# Mutations in a minibinder against a Vibrionaceae SGNH hydrolase-type esterase

A tryptophan beside a histidine in a target loop marks the site examined here. The target was an SGNH hydrolase-type esterase domain-containing protein from Vibrionaceae, possibly a single domain of it, and the binder was a 68-residue minibinder. All structures and outcomes were computed, and none was measured in a laboratory.

Target: MLNDPYEAGKNGLDYLYPCIESHHPDLVVIMLGTNDLKSRFNLTASDISKGAGRLVQLVQNYKHRFMVKPPEVLLVSPTHVLEVDPLKEGFTNAEPKSKELGYYFKLRSEELGCHFFDAATEIQPCPKEGIHWQVDQHKKFAKILAKRIPEIFEGNI

Starting binder: DEDEFDDDDWELFVLDDDDDIDLASEKGFEFLYQPDPEDPDDDSAIVLLAKDPETGRVFLFILSDSDD

Structure prediction before any mutation:
Amino acid sequence: MLNDPYEAGKNGLDYLYPCIESHHPDLVVIMLGTNDLKSRFNLTASDISKGAGRLVQLVQNYKHRFMVKPPEVLLVSPTHVLEVDPLKEGFTNAEPKSKELGYYFKLRSEELGCHFFDAATEIQPCPKEGIHWQVDQHKKFAKILAKRIPEIFEGNI
Amino acid sequence: DEDEFDDDDWELFVLDDDDDIDLASEKGFEFLYQPDPEDPDDDSAIVLLAKDPETGRVFLFILSDSDD
Repeated sequence: MLNDPYEAGKNGLDYLYPCIESHHPDLVVIMLGTNDLKSRFNLTASDISKGAGRLVQLVQNYKHRFMVKPPEVLLVSPTHVLEVDPLKEGFTNAEPKSKELGYYFKLRSEELGCHFFDAATEIQPCPKEGIHWQVDQHKKFAKILAKRIPEIFEGNI
Repeated sequence: DEDEFDDDDWELFVLDDDDDIDLASEKGFEFLYQPDPEDPDDDSAIVLLAKDPETGRVFLFILSDSDD
């Protein structure tokens, strides 16, 4: 994908393997995609999902010379966004596109065999600005993760 | 007063300003990487590390940085 925003040159992606090597995580939680809704990137929801899927593949393909078990991956589809304010012009047409993300992110998780959660089914963006979460939504998501994460590890026994 | 992780320890922020980043640090997340605030073209992800004290499991969070 020539216009994939997750290609080489993104600083966070450049640090993925060093972080895994240094810290040996048991689980990698990926929640990306909101920033890719910006109009300047001109990406479809499908394109965004393929970028998230590439990141899952990078984690799954990580080889460590002392490999006992690769990390589990939880792919989280982001919340919907609201186009509430002209100051959000960088997110023009992002709202309908954001509503498609869950479908395509689920497709990627099924293709790659990783865990999946669609945050948009439980979490609402701030109604004033449409992108960030209010404190009660952060707490709600924390409770969801506290329940979901043990289930991921219990299923592998 | 227990040091165990509970439901509120999993608070997750969409981190796109300094107040959210400071709050995550106060909750015990370790920032491993964040975008350069002086580079407007830096759309890199935020990378956080957390450890479950009950199980010793290590979690790596890769999160979006939005430009509000």

The binder's third strand paired with a target strand, and its first helix lay against a target helix. Each mutant was built on the running best, initially the starting binder. Mutated residues belong to the binder, and the residues they contact belong to the target.

## Glu11Ala, Asp20Phe, Tyr33Glu, Val58Lys

Glu11 packed against Ala142, Tyr33 against Asn11, Gly12 and Tyr15, and Val58 against Pro25; Asp20 had no steady partner. Predicted affinity stood level with that of the running best, which was retained. Lys58 preserved the strand pairing and hydrogen-bonded to the His23 backbone, perhaps offsetting reduced packing by Ala11 and Glu33.

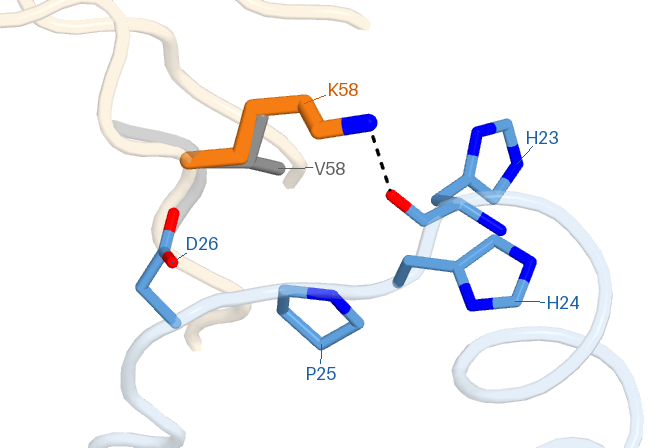
Val58Lys near target His23 to Asp26, with the old side chain gray, the new one orange and target residues blue. Each close-up shows one of several predicted models, with close polar atoms joined by dashes; some don't hold up in repeat predictions, and the text doesn't count them.

## Asp7Pro, Leu49Lys, Phe59Met, Leu60Val

Asp7 contacted Lys143, and Leu49 contacted His23. On the pairing strand, Phe59 met Leu27, Ile149 and Phe153, while Leu60 met Cys19, Pro25 and Val28. Modelled binding paralleled the running best, and the mutations were dropped. Met59 and Val60 covered less surface but remained hydrophobic, and a hydrogen bond from Lys49 to His23 may have compensated.

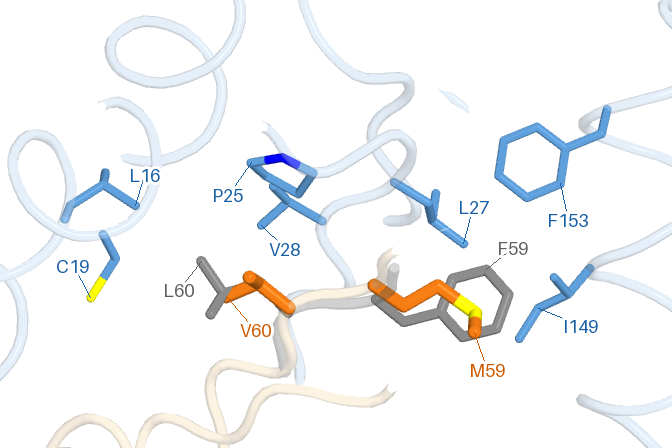
Leu60Val and Phe59Met with target Pro25, Leu27, Val28, Ile149 and Phe153.

## Glu11Asp, Leu12Ala, Leu49Pro, Ile62Met

Glu11 touched Ala142, Leu12 engaged His138 and Phe141, Leu49 touched His23, and Ile62 rested on Val28 and Leu32. The binder's predicted hold was weaker, so the running best stood. Met62 reached Leu16, Ile30 and Leu55, but Asp11 and Ala12 lost steady contact. Proline, lacking an amide hydrogen, may also have disturbed the binder's second strand.

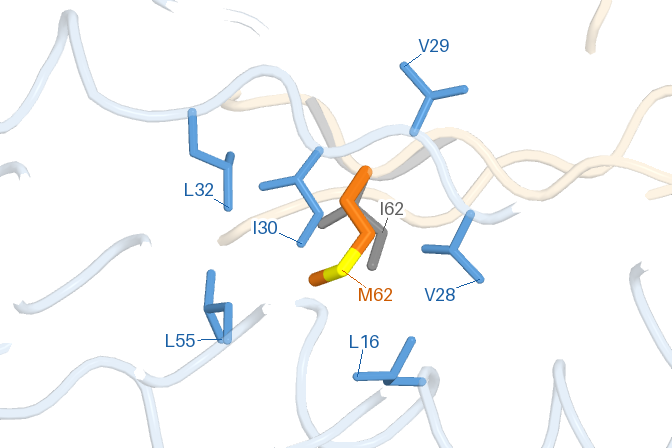
Ile62Met among target Leu16, Val28, Ile30, Leu32 and Leu55.

## Asp16Glu, Leu32Val, Asp43Glu, Leu60Arg

Asp16 lay against His132, Asp43 formed a salt bridge with Arg40, and binder Leu32 and Leu60 both touched Cys19. Against the running best, this mutant was predicted to be a far poorer binder and was discarded. It could not be placed reliably on the target. Arg60 was a plausible cause, bringing charge to a hydrophobic patch, but was not tested alone.

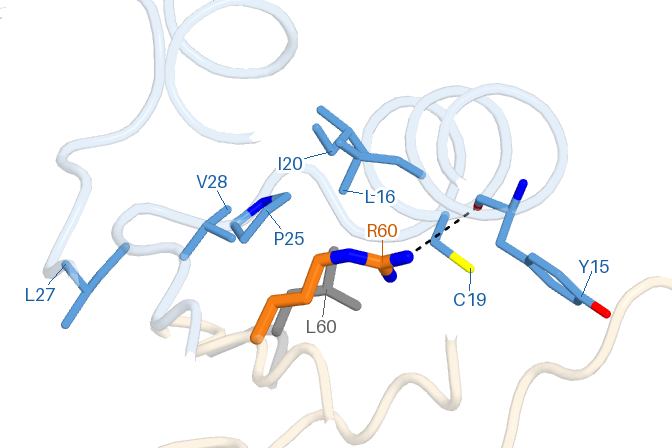
Leu60Arg with target Cys19, Pro25 and Val28.

## Glu11Asp, Asp65Glu, Ser66Asn

Glu11 packed on Ala142, while Asp65 and Ser66 grazed Asn35, the latter also His132. Predicted affinity was essentially flat, and the running best was kept. Asp11 made only glancing contact, Glu65 gained a backbone hydrogen bond to Asn35, and Asn66 met His132. These small changes may have balanced out.

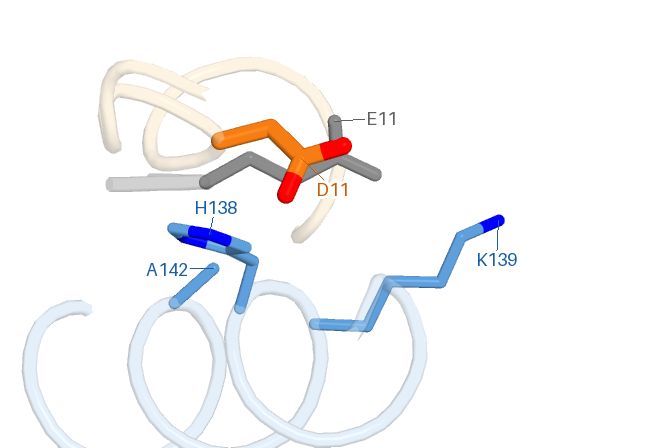
Glu11Asp beside target His138, Lys139 and Ala142.

## Asp16Gln, Asp20Val, Phe61Gly, Ser64Glu

Asp16 touched His132, Asp20 was free, Phe61 packed on Val29, and Ser64 paired with Met31 through its backbone. The mutant showed greatly improved predicted binding and became the running best.

Glu64 kept that pairing and hydrogen-bonded to the backbone of Gly33, Thr34 and Asn35 and to the Thr34 side chain, despite the like charge of nearby Asp36. A carboxylate suits a loop offering backbone amides. Gly61 may have made room for binder Phe13, which now packed on Val29, while Gln16 and Val20 had no steady partners. No single mutation could be credited.

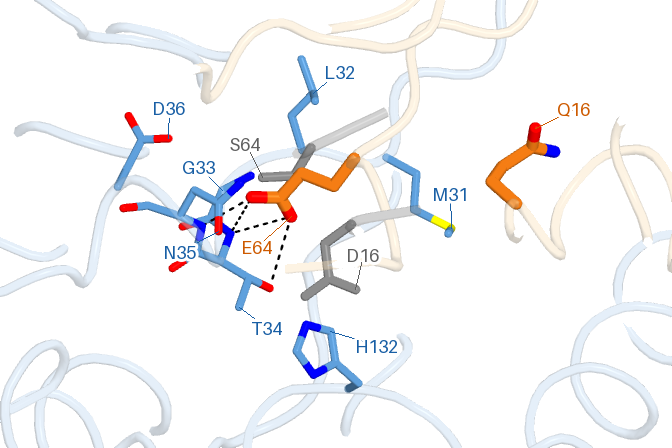
Ser64Glu and Asp16Gln with target Met31 to Asp36 and His132.

## Leu32Asp, Val47Met, Leu63Ala, Glu64Asn

Binder Leu32 packed on Cys19 and His23, Val47 touched Tyr15, Leu63 skimmed the target strand, and Glu64 held the Gly33 to Asn35 loop. Predicted affinity stood far below that of the running best, which was retained. No dependable binding arrangement emerged. Placing charge at a hydrophobic contact and removing the Glu64 carboxylate were both possible causes.

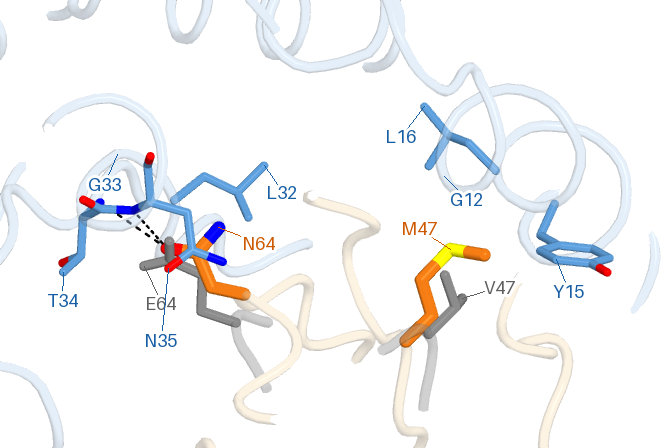
Glu64Asn and Val47Met with target Tyr15 and Gly33 to Asn35.

## Glu11Ala, Leu15Val, Arg57Lys, Leu63Ala

Glu11 contacted Lys139, Leu15 contacted His138, and Arg57 met Asp26 and Phe153; Leu63 made only light contact. Modelled binding underperformed the running best by a wide margin, and the mutant was set aside. Lys57 kept its partners, but Val15 drew back from His138. Ala11 moved onto Ala142 and Leu145, which binder Trp10 vacated, suggesting that the helix had slipped.

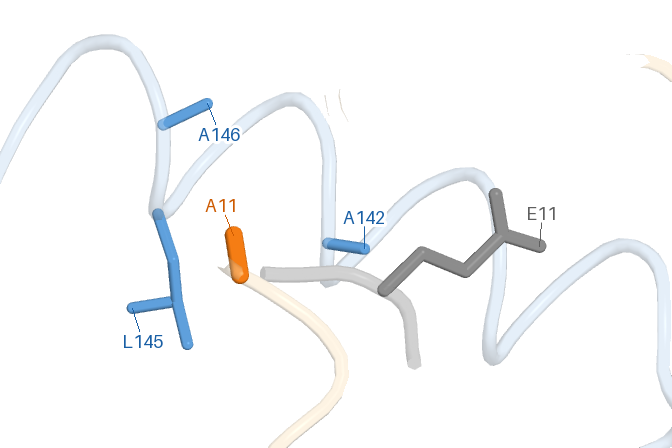
Glu11Ala near target Ala142, Leu145 and Ala146, with the old binder overlaid on the new pose.

## Glu2Val, Val47Ile, Leu49Val, Gly61Phe

Glu2 was free, Val47 touched Tyr15, Leu49 touched His23, and Gly61 brushed Val29. The predicted hold was weaker, leaving the running best in place. Ile47 and Val49 added contact with Cys19, and Phe61 met Val29 and Ile149, but the binder shifted and its Trp10 left Ala142 and Leu145. The restored ring may have crowded the helix.

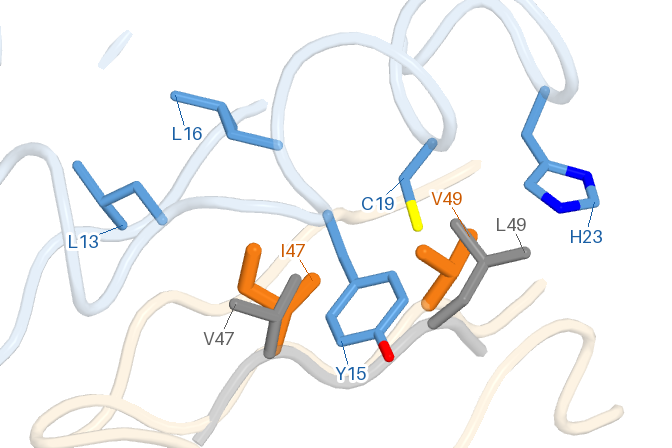
Val47Ile and Leu49Val with target Tyr15, Leu16, Cys19 and His23.

## Asp41Glu, Ser66Gln, Asp67Ser

Asp41 grazed Arg40, Ser66 grazed His132, and Asp67 had no steady partner. This mutant was predicted to be a better binder and became the running best. Glu41 formed a salt bridge with Arg40. Gln66 hydrogen-bonded to Thr34, packed on Trp133 and paired with its backbone, while Ser67 touched the target lightly. Longer side chains probably spanned gaps, although their contributions were not separated.

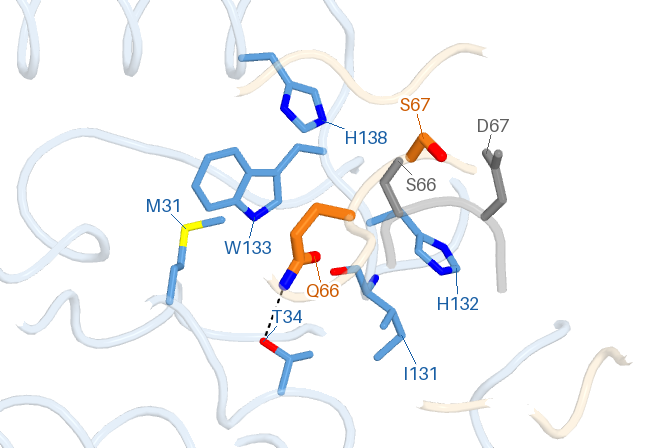
Ser66Gln and Asp67Ser with target Thr34, His132, Trp133 and His138.

## Glu11Trp, Val58Tyr, Leu60Ile, Ile62Phe

Glu11 touched Lys139 and Ala142, while Val58, Leu60 and Ile62 covered Pro25, Val28 and Leu32. Predicted affinity fell sharply, and the mutations were dropped. Strand pairing survived, with Ile60 reaching Cys19 and Phe62 reaching Leu16. Trp11 took over Ala146 and Ile149 from binder Trp10, so the added bulk apparently displaced existing packing.

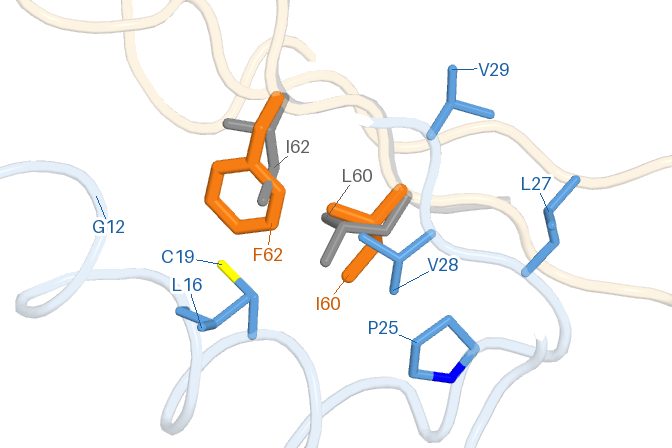
Ile62Phe and Leu60Ile with target Leu16, Cys19, Pro25 and Val28.

## Pro37Ile, Asp39Glu, Leu49Ile

Pro37 and Asp39 sat in a loop without steady target contact, and Leu49 packed on His23. The mutant showed greatly reduced predicted binding and was not kept. Ile49 still met His23, yet the binder shifted and its Trp10 lost Ala142 and Leu145. Contacts at the mutated positions did not explain this.

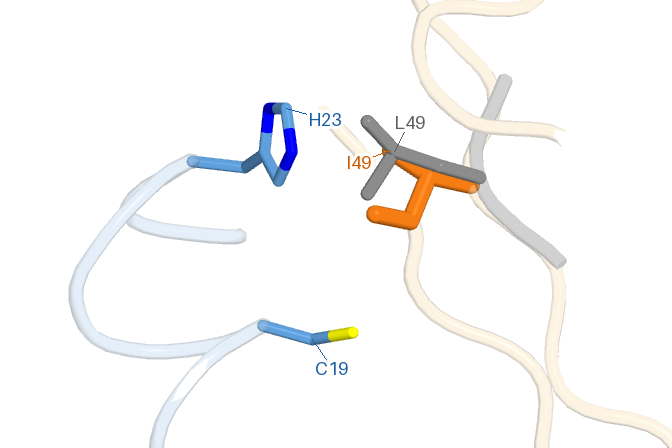
Leu49Ile beside target Cys19 and His23.

## Asp39Glu, Val47Ile, Phe59Leu

Asp39 was free, Val47 brushed Cys19, and Phe59 packed on Leu27, Ile149 and Phe153. Predicted affinity stood far below that of the running best, which was retained. Leu59 kept the same partners and Ile47 met Tyr15, but the binder's helix lost contacts with Val29, Ala142 and Ala146. The cause was unclear.

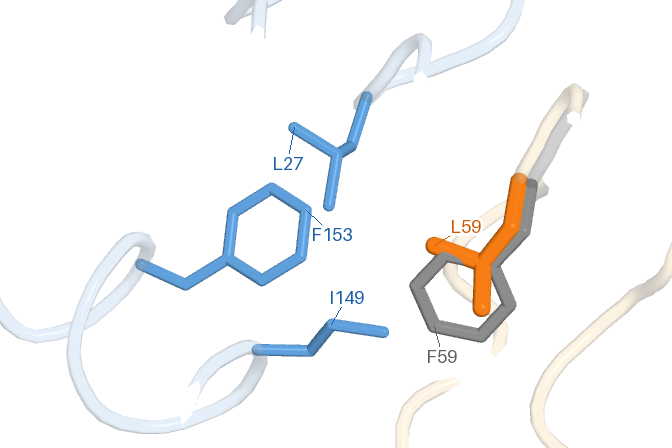
Phe59Leu with target Leu27, Ile149 and Phe153.

## Trp10Ile, Pro35Leu, Phe59Leu, Leu63Ser

Trp10 covered Ala142, Leu145, Ala146 and Ile149, and Phe59 also met Ile149, along with Leu27 and Phe153. Pro35 and Leu63 made little or no contact. Modelled binding greatly underperformed the running best, and the mutant was discarded. The binder shifted, Ile10 found no steady partner, and Leu59 lost Phe153. Isoleucine was probably too small to replace the indole.

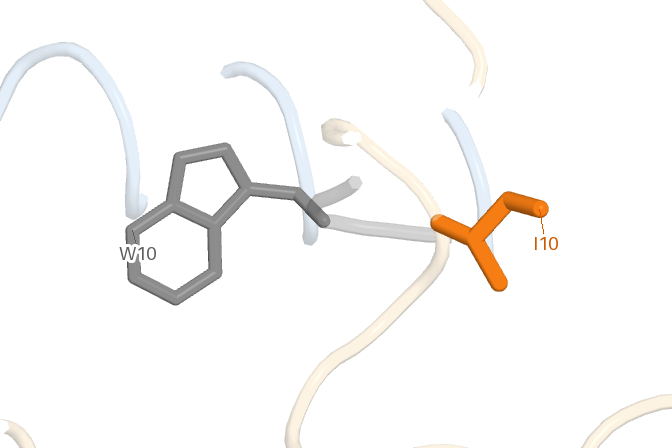
Trp10Ile, with the old binder overlaid on the new pose and no target residue near enough to draw.

## Trp10Val, Asp43Asn, Glu64Asp

Trp10 lay along the target helix, Asp43 formed salt bridges with Lys38 and Arg40, and Glu64 gripped the Gly33 to Asn35 loop. The predicted hold was much weaker, so the running best stood. Val10 touched only Lys143, neutral Asn43 gave up the salt bridges, and shorter Asp64 no longer reached Asn35. Any of these losses could have contributed.

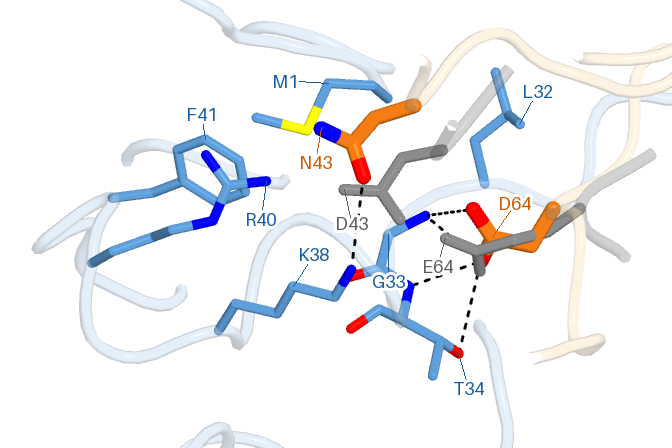
Glu64Asp and Asp43Asn with target Gly33, Thr34, Lys38 and Arg40.

## Gln16Ser, Leu32Met, Ser44Leu, Phe59Ile

Gln16 was free, binder Leu32 touched Cys19, Ser44 grazed Asn11, and Phe59 met Leu27, Ile149 and Phe153. This mutant was predicted to be a far poorer binder and was dropped. The binder shifted, Met32 moved to Gly12 and Tyr15, and Ile59 lost Phe153. Binder Trp10 again left Ala142 and Leu145, suggesting a poorly seated helix.

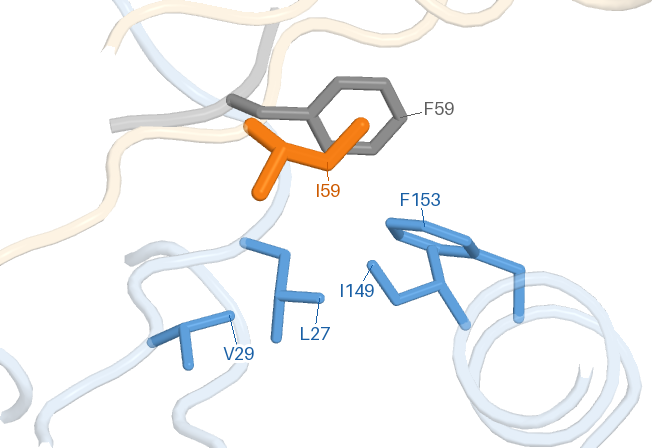
Phe59Ile with target Leu27, Val29, Ile149 and Phe153.

## The resulting design

The best design carried Asp16Gln, Asp20Val, Asp41Glu, Phe61Gly, Ser64Glu, Ser66Gln and Asp67Ser. It was predicted to bind far better than the starting binder, with a confidently modelled interface.

Final binder: DEDEFDDDDWELFVLQDDDVIDLASEKGFEFLYQPDPEDPEDDSAIVLLAKDPETGRVFLGILEDQSD

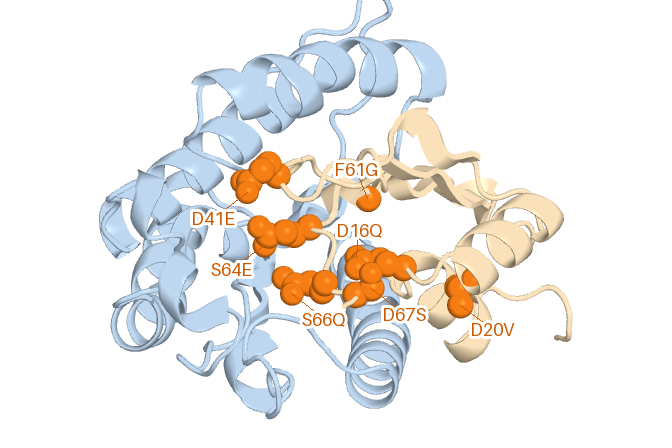
The final complex, with the target pale blue, the binder pale orange and side chains differing from the start as orange spheres.

## What the target favored

Because mutations came in groups, these preferences are inferences. The predictions favored a binder strand, positions 58 to 64, paired with target Asp26 to Met31, with hydrophobic side chains at 59, 60 and 62 and glycine at 61. Phenylalanine suited position 59, although methionine was tolerated in the starting background. On the binder's helix, they favored Trp10 across target Ala142 to Ile149, with Phe13 on target Val29.

At the polar edge, the predictions favored binder Glu64 at the target's Gly33 to Asn35 loop, Gln66 against target Trp133, and acidic side chains at 41 and 43 facing target Arg40 and Lys38. They disfavored mutants that shrank Trp10, added bulk at 11 or 61, replaced Glu64 with a shorter residue, or put charge at binder positions 32 or 60.